# Reading the interface between a minibinder and MJ0540

Our target is MJ0540, an uncharacterized protein from Methanocaldococcus jannaschii. The sequence we work with may be one domain of it.

Target sequence: MEEIIDVKNPKEVIEYLNNIDVDEYVEIYFGRVHVEGRLMHYNDGLIRLVHEKYGIIEVEIEKILDDLLELVHSNGEKRVVLRFY

Starting minibinder, 91 residues: SVEEQMQLLASIIASSPMSEEGRMALIKEYIERDPDEILPLLEAVVEEEEKFGKEFVNRVLDLFERMLENPENYEPELRREVREAIARYRQ

A model of the two together, with the target as the first chain:
């Protein structure tokens, strides 16, 4: 089941991130860059994702906000896509 | 710009607690997805040498040289530009 949420302000994505539970899957698209993994930690603007192949990926959300295109949140029951219009 | 985005990618890879194998795999995957990004990513990786270390940077350049051998992905002009960039770093 997929839900698409059209957002206008990057802060809406930041607020959504605070509601994602640990171990749920996150994909972040900013410009031509894509990072993904299971949420390990999100605090003080730092996202830490664990990817089964690459390991731990750390992203400072403030550094990617200007290029942010889409965030995908998924777990065993839902997939939520936040995208900018 | 592509240059700024590849620099951001390289910075994320350099500062993340990843193994060398993980870093190499991620770099390889990005270039396999879009071969045209090889030059800006090469420049970005070189810019992060202090965090990556000289040995790792050279391993990435060796990987890129092998990837350039695929004529389906690399026109002669791009191949030459990438090789020139590698030579500039190594001189």

The site on the target is built mostly from strands, which present Phe30, Val33, Val35, Tyr54, Ile57 and Val59. Charged residues accompany this largely hydrophobic surface, including Arg32 and Lys53 in loops and Asp67 on a helix. The binder meets it with three helices and the loops between them.

Everything we say about binding comes from predictions of the interface, so structures and outcomes alike are computed, not measured. Each mutant is made from the best design so far, the baseline, and compared with it.

## Helices 1 and 2 and the loop between them

We begin on helix 1 with Leu8 to Trp, and the mutant ranks lower. Leucine rests against the target's Phe30. Tryptophan keeps that contact and reaches the target's Ile64 and Asp67 as well. Contacts appear elsewhere too, but binder Ile12 loses target Val59, so the large ring may shift how the helix sits. We keep leucine.

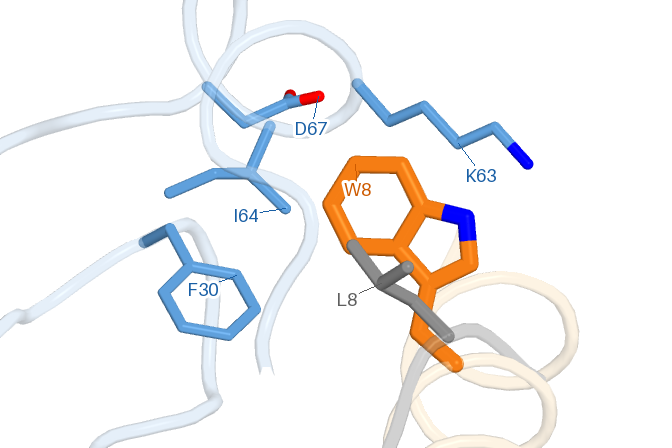
Leu8 to Trp, with the old side chain in gray, the new one in orange, and target Phe30, Lys63, Ile64 and Asp67 in blue. Each close-up shows one of several predicted models, with close polar atoms joined by dashes; some don't hold up in repeat predictions, and the text doesn't count them.

Next come two substitutions together, Glu4 to Arg and Glu29 to Asp, and this mutant is predicted to bind far more tightly. On helix 1, Glu4 has no steady partner, whereas arginine forms a salt bridge with target Asp67. On helix 2, aspartate preserves the hydrogen bond and packing with target Tyr54 and adds a salt bridge to target Lys53. Both pair opposite charges, and this comparison cannot divide the credit. The pair enters the baseline.

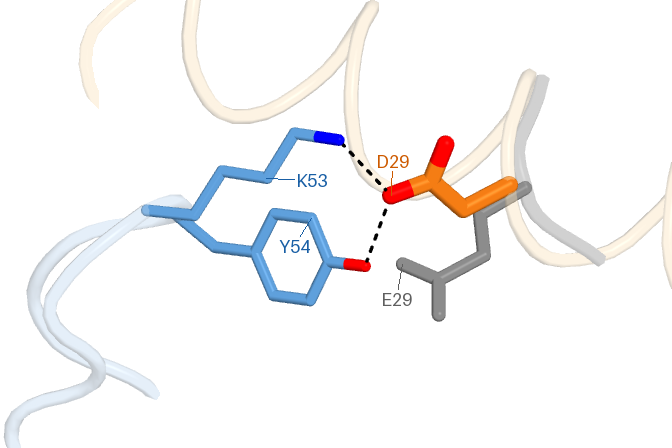
Glu29 to Asp, beside target Lys53 and Tyr54.

Gly22 to Met, on helix 2, leaves the ranking about where it is. Glycine only grazes the target's Lys53 and Tyr54, while methionine lies against its Tyr54 and Gly55. Meanwhile, binder Met18 exchanges target Tyr54 for Ile57, so packing may simply be redistributed. Glycine stays.

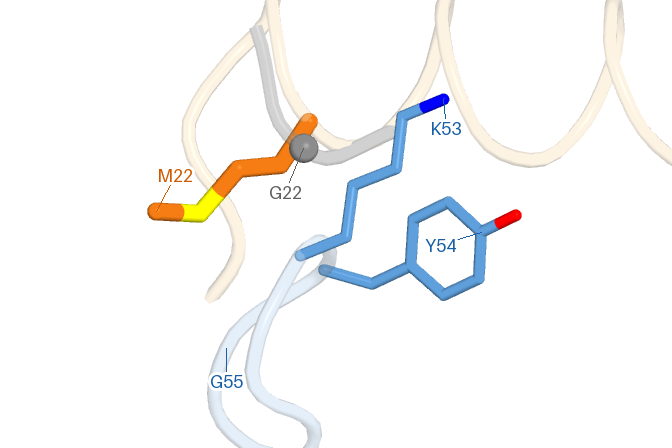
Gly22 to Met, with target Lys53, Tyr54 and Gly55.

In the loop, Met18 to Leu also ranks about the same. Methionine touches target Tyr54, and leucine extends that contact to Gly55 and Ile56. Either hydrophobic side chain seems adequate here, and the baseline keeps methionine.

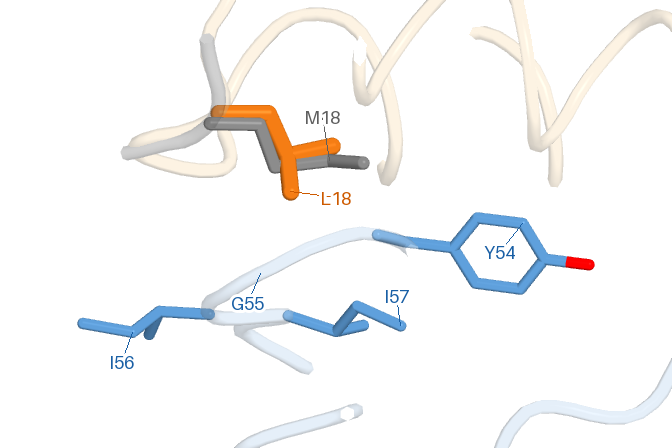
Met18 to Leu, alongside target Tyr54, Gly55, Ile56 and Ile57.

Nearby, Ser16 to Trp gives a far poorer predicted binder. The small serine nestles against target Ile57 and hydrogen-bonds to the backbone of target Glu58. With tryptophan, the binder cannot be placed reliably, so we have no new contacts to trust. Plausibly, the ring both removes that bond and crowds a close approach to the strand. We retain serine.

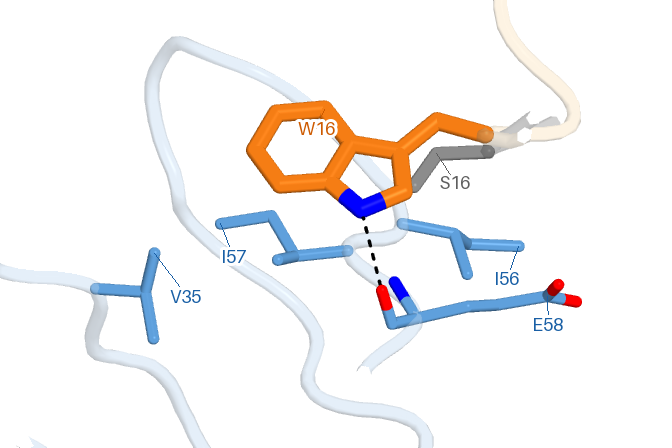
Ser16 to Trp, with target Val35, Ile56, Ile57 and Glu58.

Back on helix 2, Leu26 to Phe ranks slightly higher. Leucine reaches only Tyr54 on the target, but phenylalanine spans Val35, Tyr54 and Ile57, and binder Met18 now meets that same isoleucine. A broad, nonpolar ring may cover this hydrophobic patch a little more fully. Phe26 joins the baseline.

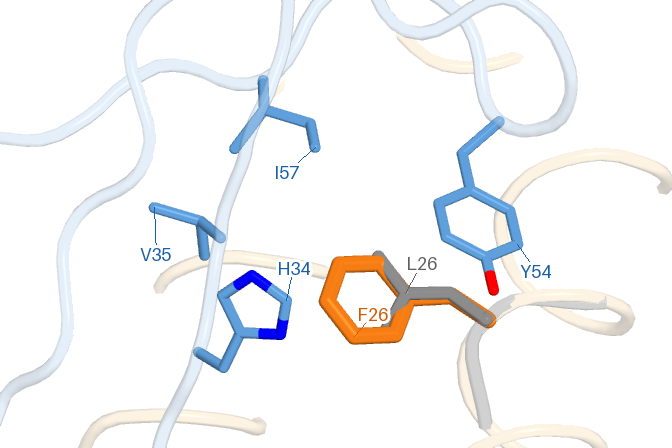
Leu26 to Phe, among target His34, Val35, Tyr54 and Ile57.

## Backbone contacts and charged partners

Now we combine Pro17 to Gly with Tyr30 to Phe, and predicted binding is essentially unchanged. In the loop, proline's packing against target Ile56 and Glu58 gives way to a backbone-to-backbone hydrogen bond with Ile56. On helix 2, Tyr30 in this baseline hydrogen-bonds to the backbone of target Arg32, which phenylalanine, lacking the hydroxyl, hardly touches. Gains and losses may cancel, but we cannot separate them. Neither substitution is kept.

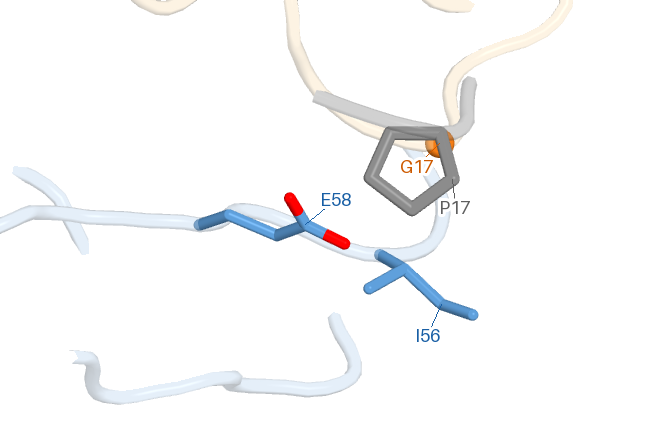
Pro17 to Gly, next to target Ile56 and Glu58.

When we change Arg4 to Glu on its own, the mutant ranks worse. The salt bridge to target Asp67 disappears, and glutamate finds no lasting partner. Binder Ile12 and Met18 also lose hydrophobic contacts. This isolates one half of the earlier charged pair and suggests that a positive charge is useful opposite Asp67. Arginine remains.

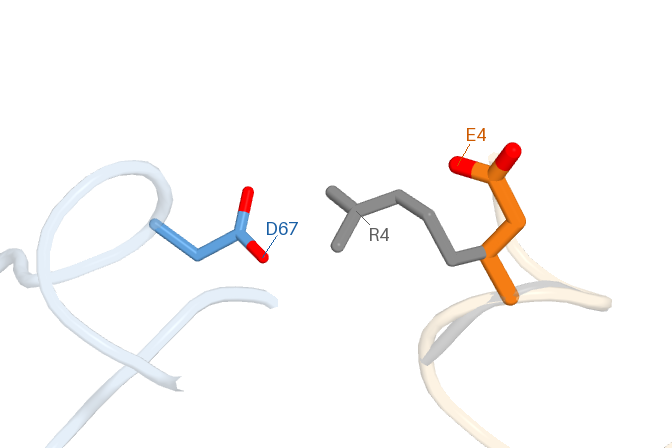
Arg4 to Glu, with target Asp67.

Reversing the other half, Asp29 to Glu, gives a mutant predicted to bind more weakly. Yet both side chains form a salt bridge with target Lys53 here, and both pack against and hydrogen-bond to target Tyr54. The contacts therefore do not explain the drop. Perhaps the shorter aspartate gives up less freedom in making the same interactions. We keep it.

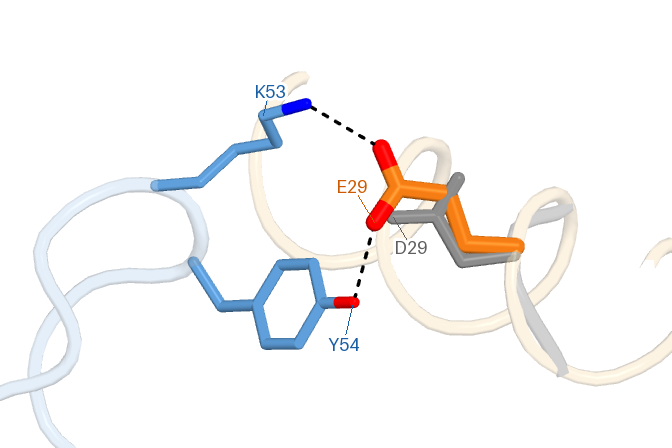
Asp29 to Glu, facing target Lys53 and Tyr54.

One residue along, Tyr30 to His makes a slightly better predicted binder. Histidine gives up the hydrogen bond to the backbone of target Arg32 and only brushes that residue, while binder Ala25 gains contact with target Lys53. The smaller polar ring may let helix 2 settle differently, though the contacts offer no clear cause. His30 is carried forward.

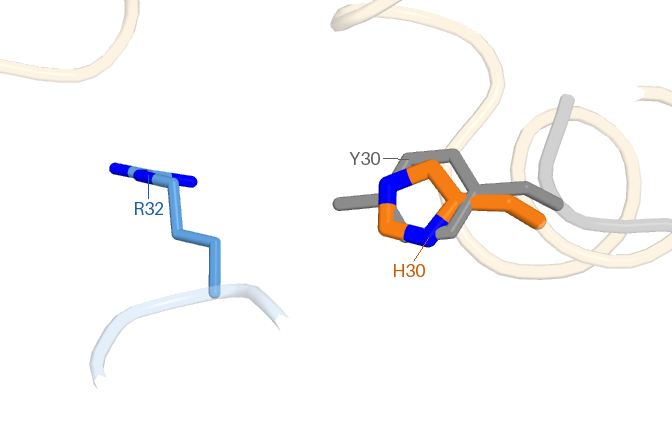
Tyr30 to His, near target Arg32.

## The face over the target's strands

With Ile12 to Arg and Asp29 to Trp together, the mutant ranks far lower. In the baseline, Ile12 on helix 1 sits against target Phe30 and Val59, and Asp29 engages target Lys53 and Tyr54. The mutant has no dependable bound arrangement. Putting a charge on a hydrophobic patch could be costly, as could replacing a salt bridge with a bulky ring, but we cannot assign the loss to either alone. Both are set aside.

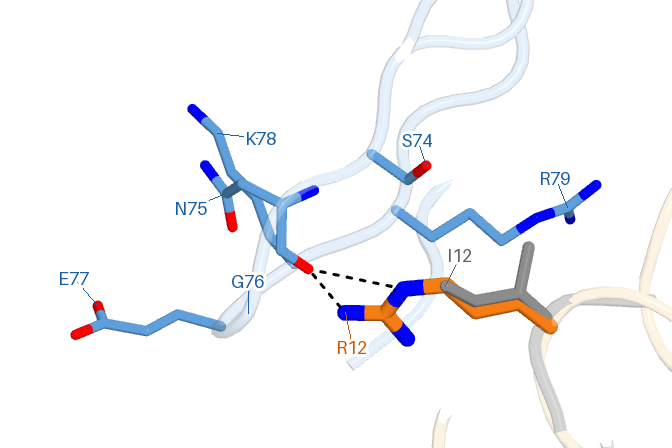
Ile12 to Arg, with the old binder laid onto the new pose and target residues Ser74 through Arg79 drawn.

Phe26 to Leu comes out about level with the baseline. Leucine holds on to target Tyr54 but loses Val35 and Ile57, and binder Met18 also leaves target Ile57. Recall that phenylalanine's earlier advantage is slight. With His30 present we see no clear difference, so the extra coverage seems to matter little. The baseline retains Phe26.

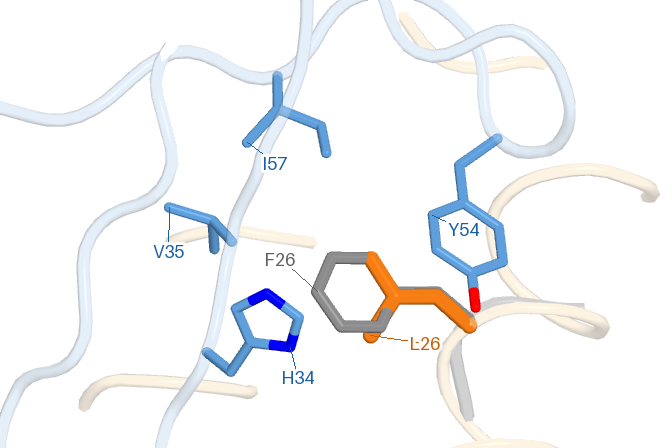
Phe26 to Leu, with target His34, Val35, Tyr54 and Ile57.

## Around the target's loops

On helix 1, Gln5 to Ala makes little difference to the ranking. Glutamine lies against target Gly31 and Arg32 and hydrogen-bonds to the latter's backbone. Alanine keeps only the packing against Arg32, while binder Arg4 adds packing against target Asp67. That hydrogen bond appears dispensable, but with no clear gain, glutamine stays.

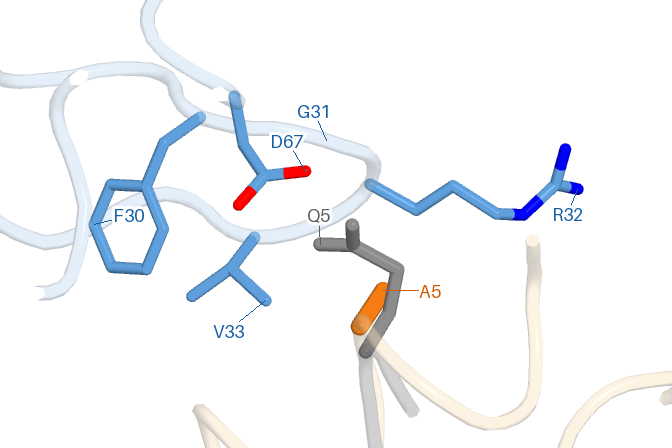
Gln5 to Ala, with target Phe30, Gly31, Arg32, Val33 and Asp67.

Changing Gly22 to Tyr yields a poorer predicted binder. Where glycine scarcely meets the target, tyrosine presses against its Tyr54. Elsewhere, however, binder Gln5, Ala25 and Phe26 lose packing with target Arg32, Lys53 and Val35, respectively. Since methionine is tolerated here, the difficulty may be the rigid ring, which cannot bend out of the way. We stay with glycine.

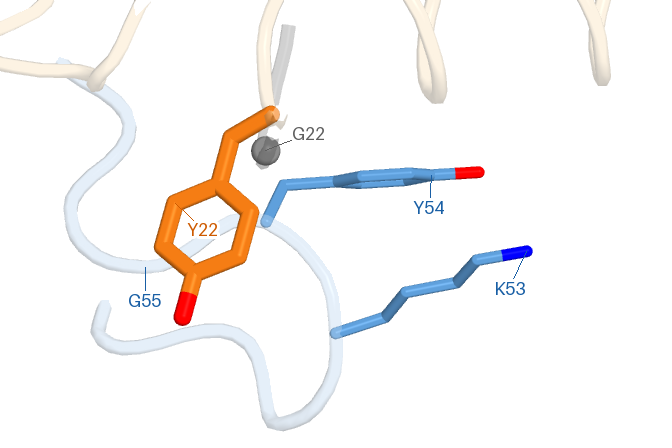
Gly22 to Tyr, beside target Lys53, Tyr54 and Gly55.

On helix 3, Glu37 to Val ranks slightly better. Glutamate both packs against target Arg32 and forms a salt bridge with it, and valine keeps only the packing. Binder Met6 and Asp34 now also pack against that arginine as Gln5 ceases to, and binder His30 gains a hydrogen bond to the backbone of target His34. Because Asp34 still supplies a negative partner for the arginine, the rearrangement may outweigh the lost salt bridge. Val37 is kept.

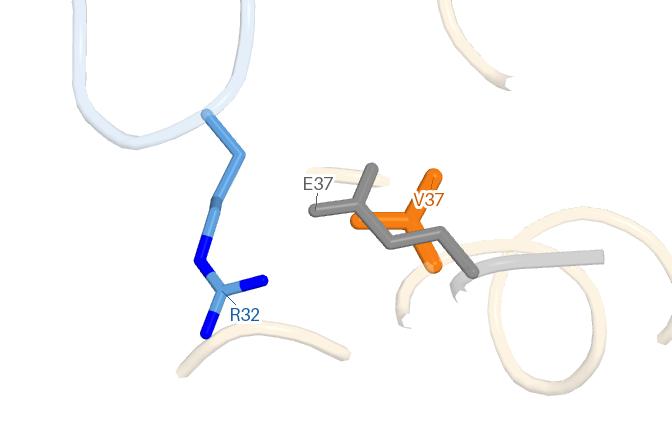
Glu37 to Val, against target Arg32.

## The whole interface

That mutant is the best of the series. It carries Glu4 to Arg, Leu26 to Phe, Glu29 to Asp, Tyr30 to His and Glu37 to Val. It ranks far higher than the starting design, and its interface is predicted with confidence.

Final sequence: SVERQMQLLASIIASSPMSEEGRMAFIKDHIERDPDVILPLLEAVVEEEEKFGKEFVNRVLDLFERMLENPENYEPELRREVREAIARYRQ

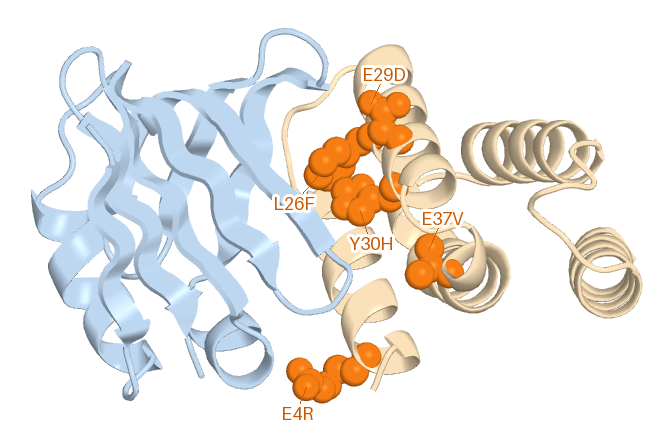
The whole final complex, with the target in pale blue, the binder in pale orange, and side chains that differ from the start as orange spheres.

So what does this target want from a binder? The predictions most clearly favor arginine at binder position 4, opposite target Asp67, and the short acid aspartate at position 29, beside target Lys53 and Tyr54. Putting glutamate at either lowers the ranking.

Across the strands, the favored design lays down hydrophobic side chains: Leu9 on target Val33, Ile12 on target Phe30 and Val59, and Met18 and Phe26 around target Ile57. Leucine serves about as well at 18, and nearly or equally well at 26. The predictions also favor keeping the small Ser16 against the target's backbone, and they lean slightly toward histidine at 30 and valine at 37, with binder Asp34 pairing with target Arg32.

They disfavor tryptophan at binder positions 8 and 16, tyrosine at 22, and the combination of arginine at 12 with tryptophan at 29. On this surface, a larger side chain that touches more of the target does not reliably make a better predicted binder.